A glutamate in a helix of the target lay at the center of this site, with an aspartate beside it and arginines farther along the same face. The target was a ribbon-helix-helix antitoxin protein from Paenibacillaceae, and the binder was an antibody Fv. No binding was measured, and every structure and outcome here is a prediction.

Target sequence: MSFDDLLKELQGQKSVQEDPDNISLEKLFNESFMRKHSSHSSFGDFVVKGNFQVETHEDIDNIPDELFDRHVSRETDFPDWKSMLEQAKADHAAAMK

Starting Fv: VH: EVQLVESGGGLVKPGGSLRLSCAASGFTFSKDWMHWVRQAPGKGLEWVSSISYNGKHTYYADSVKGRFTISRDNSGNSLFLQMNSLRVEDTAVYYCAREGELIVGGQNTIALDNWGQGTLVTVSS VL: QSVLTQTPSASGTPGQRVTISCSGSRSNIGKQYVYWFQQFPGAAPQLLIYRNNERPSGVPARFSGSKSDTSASLAISGLRSEDEAHYYCAALDRSIKGYVFGGGTKVTVL

The predicted pose of the binder on its target:
Amino acid sequence: MSFDDLLKELQGQKSVQEDPDNISLEKLFNESFMRKHSSHSSFGDFVVKGNFQVETHEDIDNIPDELFDRHVSRETDFPDWKSMLEQAKADHAAAMK
Amino acid sequence: EVQLVESGGGLVKPGGSLRLSCAASGFTFSKDWMHWVRQAPGKGLEWVSSISYNGKHTYYADSVKGRFTISRDNSGNSLFLQMNSLRVEDTAVYYCAREGELIVGGQNTIALDNWGQGTLVTVSS
Amino acid sequence: QSVLTQTPSASGTPGQRVTISCSGSRSNIGKQYVYWFQQFPGAAPQLLIYRNNERPSGVPARFSGSKSDTSASLAISGLRSEDEAHYYCAALDRSIKGYVFGGGTKVTVL
Repeated sequence: MSFDDLLKELQGQKSVQEDPDNISLEKLFNESFMRKHSSHSSFGDFVVKGNFQVETHEDIDNIPDELFDRHVSRETDFPDWKSMLEQAKADHAAAMK
Repeated sequence: EVQLVESGGGLVKPGGSLRLSCAASGFTFSKDWMHWVRQAPGKGLEWVSSISYNGKHTYYADSVKGRFTISRDNSGNSLFLQMNSLRVEDTAVYYCAREGELIVGGQNTIALDNWGQGTLVTVSS
Repeated sequence: QSVLTQTPSASGTPGQRVTISCSGSRSNIGKQYVYWFQQFPGAAPQLLIYRNNERPSGVPARFSGSKSDTSASLAISGLRSEDEAHYYCAALDRSIKGYVFGGGTKVTVL
């Protein structure tokens, strides 16, 4: 195995096939998605509007559903986080084809 | 002063229909989710249906799906429940309830903070 | 079926502490805020506790709520005759996408 082969393998960790349940929030909720479904241009702006500290899916799981779900309902055209997340996953999967 | 006033209850035969109304005043009706909750005589509270602030999302208890339709008129500050194919087990006092936003420690939270007086629906042959 | 389980009754004499339990699941109490409602005979329910342990304006401090895992508790310290009522716990349920209520607890002041 050449040094180049090893380097590609290390760098290729970013090219490993994504698990739909492990796609980062920033990739799922890109600018196109956020502008289509809300008045925000980014997921970061959407989160900051509600005074939430969110970087990962786990951060959202630790927020009581009603706080985040009603924030989603107020700031987007979705009724809750689950609906918003499912649409973003579907859009991301469609874009990968 | 927040007020919710239900109307439209009454006596109806099984299989019949009724339309309940809830008149809202004293708050910005179009900002809040609204709910119907019922209470059979001598029994506990049972959630029936919910509607989002803009009316685009509706939810129903399994016991009423396909028979009941929740709706709202935000310009008229009114909530409605159309009840079709009524059954004896639908006999209850029906309350409308506001899901208000409360600020606690600088954070928004929600609560069913205001309820109407209720309207009685009796389904009997 | 996400019905919350409450003790059906509780009683005490004036000045005593009464505790009401409420048991649910991860789809409701485990991930959601707990609410408590007080209902006097012939009247609509009134919000007593929200956000697990917060009191709306006008609710005396002798009412307190708590939550642990999938269970919740309402305590009434310094029980008074005017506390005789039915008490209901409630939470949103992730599975049914609506509220679930306990069966209610009748508090009797002896």

Numbering is sequential along each chain. Binder residues are marked VH or VL, and unmarked residues are the target's. The central glutamate, E66, was surrounded by VL Y33, VL Y35, VL L92 and VH I110, while VL R94 paired with D65, VH E99 with R70 and VH E101 with R74. Each step modified the incumbent, the best design so far.

The first step, VH G106D + VL Y35W, was predicted to diminish binding greatly. VL Y35 had hydrogen-bonded to E66, and VH G106 had grazed N51. The variant could not be placed reliably on the target. Tryptophan may have crowded E66, or aspartate may have disturbed the CDR-H3 loop.

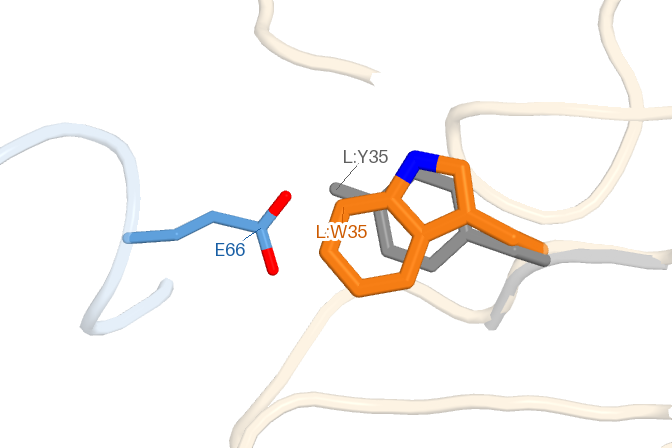
VL Y35W overlaid on the earlier pose near E66, with the old side chain gray, the new one orange and target residues blue. Throughout, dashed lines are the polar contacts of just the one model drawn; only those that persist from model to model count as bonds in the text.

VL K31Y + VL Q32Y ranked far lower. Both original residues had hydrogen-bonded to D65, VL K31 through its backbone. No dependable pose emerged, perhaps because adjacent bulky rings suited this acidic patch less well than flexible polar side chains.

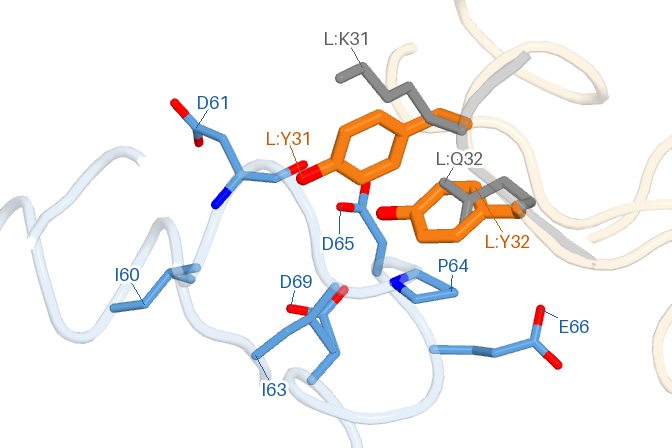
VL K31Y + VL Q32Y overlaid on the earlier pose near D61, P64, D65 and E66.

VH Y53K + VH E101Y was computed to be unfavorable. The lysine kept the hydrogen bond to the S73 backbone and also reached R74, but the new tyrosine merely rested against R74, where glutamate had formed a salt bridge. VL Q32 also let go of D65. Removing a negative charge and adding a positive one near an arginine plausibly outweighed the added packing.

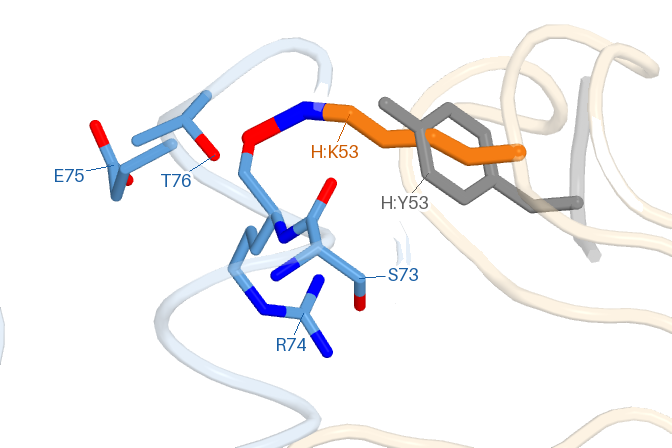
VH Y53K beside S73 and R74.

With VL Y33K + VL K97E, the design was predicted to bind much worse. The VL Y33 ring had covered P64, E66 and L67, whereas VL K97 had only brushed D80. The resulting pose was too uncertain to read. Losing the ring was one possible cause, and bringing a carboxylate toward D80 was another.

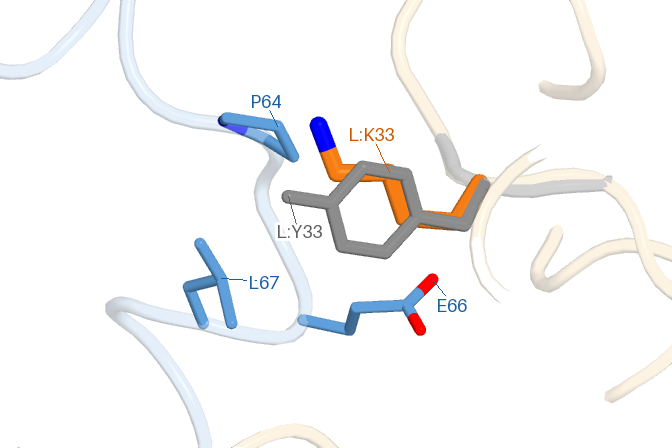
VL Y33K overlaid on the earlier pose near P64, E66 and L67.

VH W33Y + VL Y33F was predicted to boost binding and became the incumbent. The VH tyrosine lay against R70, as tryptophan had, and added packing and a hydrogen bond with S73. The VL phenylalanine preserved the tyrosine's contacts, suggesting that the hydroxyl was dispensable there. VL Q32 lost its hydrogen bond to D65, and neither replacement could be credited alone.

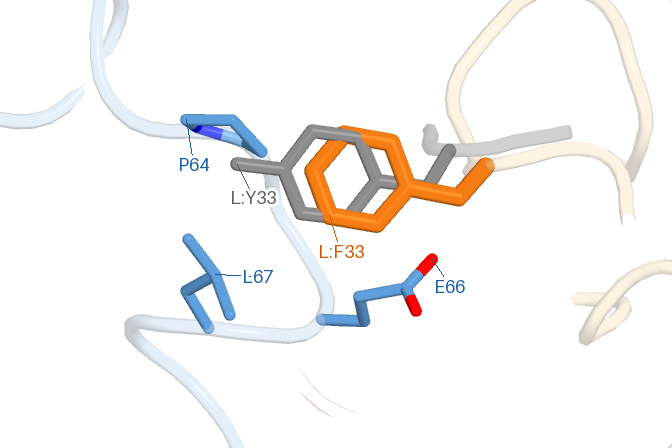
VL Y33F beside P64, E66 and L67.

VH H57L ranked lower. Histidine had lain against both F78 and P79, while leucine reached only P79. The lost contact with the aromatic residue probably accounted for the drop.

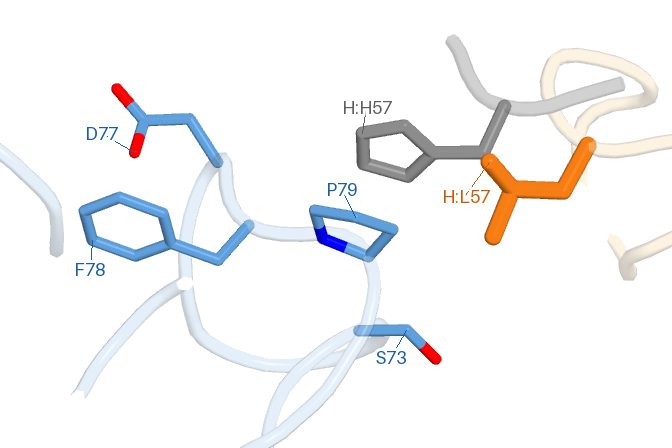
VH H57L near F78 and P79.

VL L92Y was computed to be favorable and was carried forward. Leucine had touched E66, and tyrosine extended that packing to D65 and hydrogen-bonded to D69. A long ring with a donor at its tip appeared to suit this acidic surface. Elsewhere, VH H57 and VH Y59 gained hydrogen bonds to the backbone of F78 and P79, respectively, although bonds to the E66 backbone were lost.

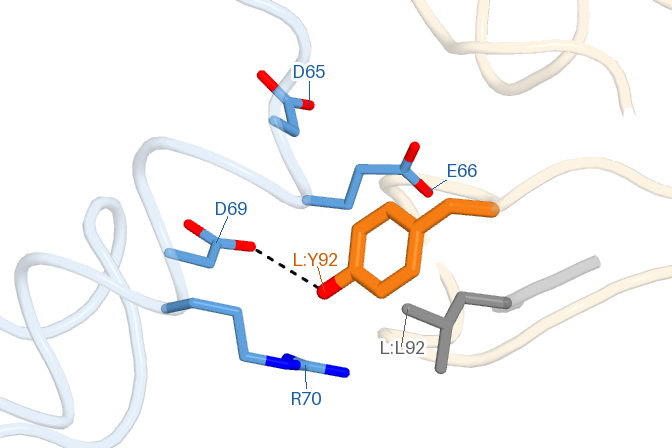
VL L92Y beside D65, E66 and D69.

The design carrying VL F33D was predicted to bind worse. Phenylalanine had spanned P64, E66 and L67, but aspartate retained only P64 and put its negative charge close to E66. Reduced nonpolar coverage and repulsion were both likely costs.

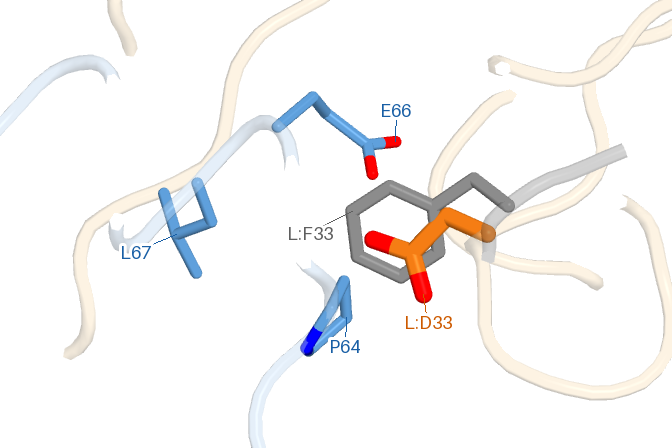
VL F33D near P64, E66 and L67.

VH Y59P + VL K31M ranked much lower. Proline gave up the tyrosine's packing and hydrogen bond at P79. Methionine only skimmed P64, whereas lysine had also lightly touched D61 and D65. The bond from VL Y92 to D69 disappeared too, though VL Y99 gained one to E66. Proline may have strained the VH backbone, and methionine removed a positive charge near acidic residues.

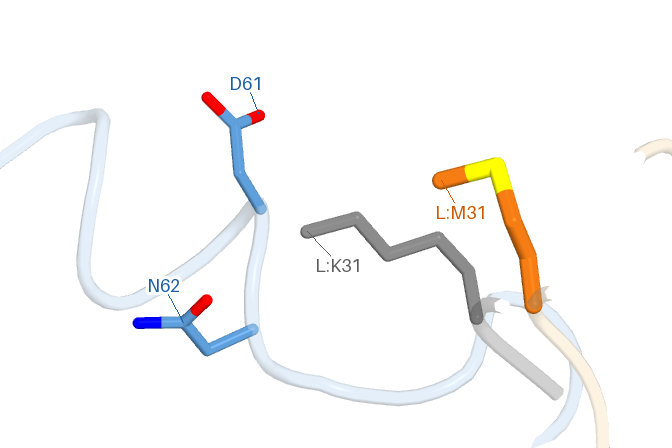
VL K31M near D61 and N62.

VH Y59K + VH I110P was predicted to bind better and became the incumbent. Lysine also abandoned P79, so losing that contact was unlikely to explain the previous result by itself. Proline packed against E66 and L67, as isoleucine had, while VH Q107 newly reached L67 and the N51 backbone. Proline may have steadied CDR-H3, but the contacts did not clearly explain the gain, especially as VH E99 now lay near the like charge of E66.

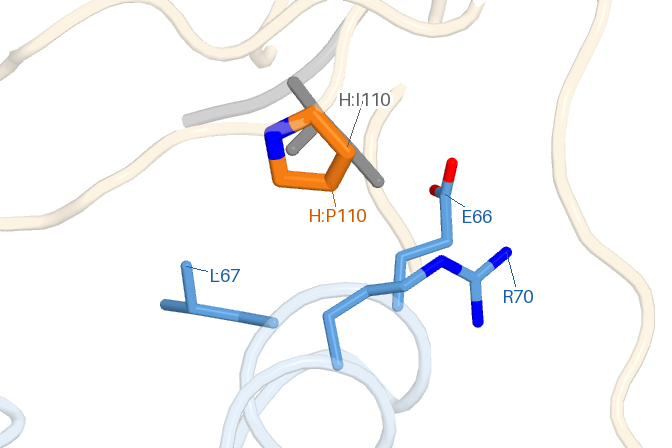
VH I110P beside E66, L67 and R70.

VH E99L + VL Y35F was computed to be strongly unfavorable. The pair removed the carboxylate that had paired with R70 and the hydroxyl that had bonded to E66, and no trustworthy pose remained. Any relief of repulsion between VH E99 and E66 apparently could not make up for leaving charged target groups without these partners.

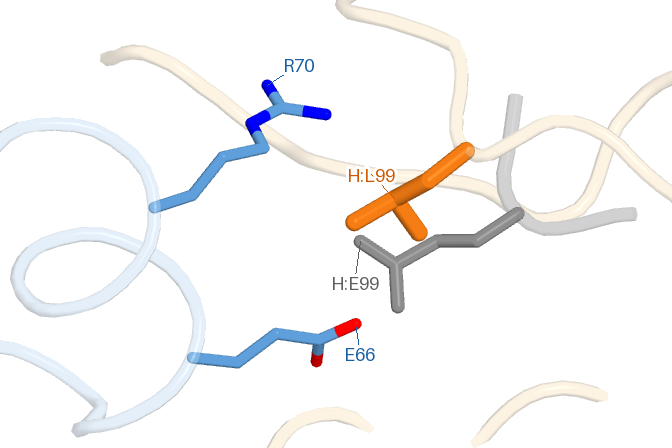
VH E99L near E66 and R70.

VH P110D + VL F33Y was predicted to diminish binding sharply. Proline had contacted E66 and L67, and phenylalanine P64 and L67, but the variant's placement was uncertain. Because the starting design had accommodated VL Y33, suspicion fell mainly on the aspartate introduced beside E66.

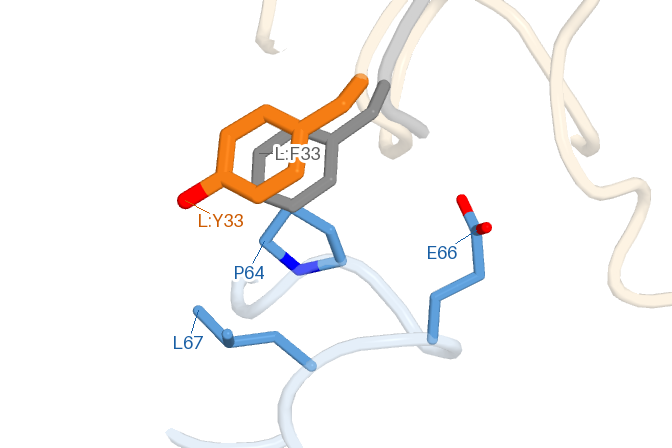
VL F33Y overlaid on the earlier pose near P64, E66 and L67.

VH T109V + VH P110R also ranked far lower and yielded no reliable pose. Threonine had only grazed L67, while proline had sat against both E66 and L67. Arginine could in principle pair with E66, but it may have been too large or too close to R70. A contribution from valine could not be excluded.

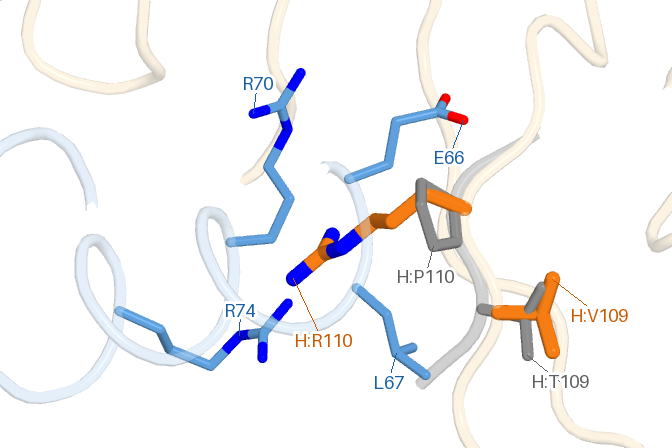
VH T109V + VH P110R overlaid on the earlier pose near E66, L67, R70 and R74.

VH H57L + VH N108L was predicted to boost binding and was retained. The contact partners were unchanged, P79 for VH 57 and R74 for VH 108. VH H57L had been unfavorable earlier, but histidine no longer packed against F78 in this incumbent, so there may have been less to lose. Leucine at VH 108 may have suited the aliphatic stem of R74, although it was never tested alone.

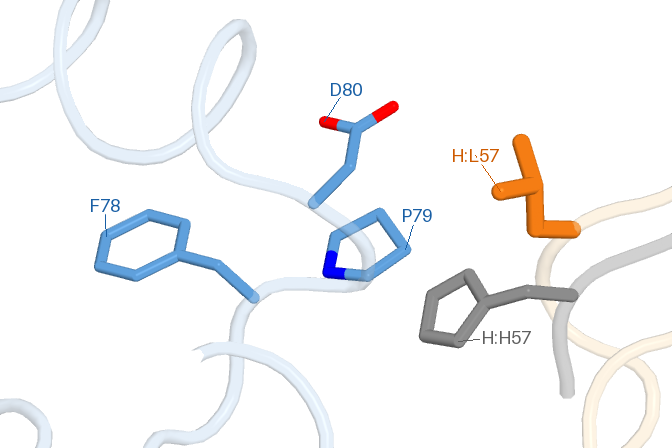
VH H57L near F78, P79 and D80.

VH Y53S + VL R94N was computed to be unfavorable. Tyrosine had packed against S73 and bonded to its backbone, and arginine had formed salt bridges with D61 and D65. The shorter serine and asparagine scarcely reached S73 and D65, respectively. VL K31 shifted its salt bridge from D61 to D65, which apparently did not compensate.

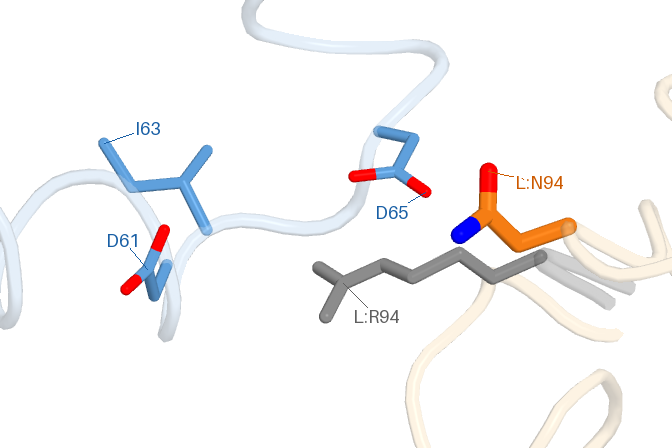
VL R94N near D61 and D65.

The best design overall carried VH W33Y + VH H57L + VH Y59K + VH N108L + VH I110P and VL Y33F + VL L92Y. It ranked far higher than the start, and its interface was modeled with confidence.

Final Fv: VH: EVQLVESGGGLVKPGGSLRLSCAASGFTFSKDYMHWVRQAPGKGLEWVSSISYNGKLTKYADSVKGRFTISRDNSGNSLFLQMNSLRVEDTAVYYCAREGELIVGGQLTPALDNWGQGTLVTVSS VL: QSVLTQTPSASGTPGQRVTISCSGSRSNIGKQFVYWFQQFPGAAPQLLIYRNNERPSGVPARFSGSKSDTSASLAISGLRSEDEAHYYCAAYDRSIKGYVFGGGTKVTVL

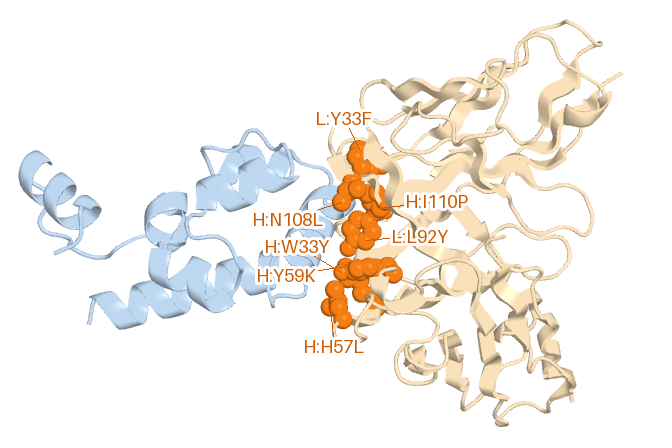
The final complex, with the target pale blue, the binder pale orange and side chains that differ from the start as orange spheres.

The predictions favored a binder that surrounded E66 with hydroxyl donors at VL Y35 and VL Y99, a tyrosine ring at VL 92 and a compact nonpolar residue at VH 110. They favored positive charges at VL 31 and VL 94 facing D61 and D65, and carboxylates at VH 99 and VH 101 facing R70 and R74. An aromatic ring at VL 33 covered P64 and L67, tyrosines at VH 33 and VH 53 engaged S73, and leucines at VH 57 and VH 108 lay against P79 and R74. The predictions argued against new acidic side chains beside E66, charge at VH 110, added bulk at VL 31, VL 32 and VL 35, and the loss of salt bridges or the E66 hydrogen bond. Most of these preferences came from paired replacements, and the clearest evidence for individual positions supported tyrosine over leucine at VL 92 and phenylalanine over aspartate at VL 33.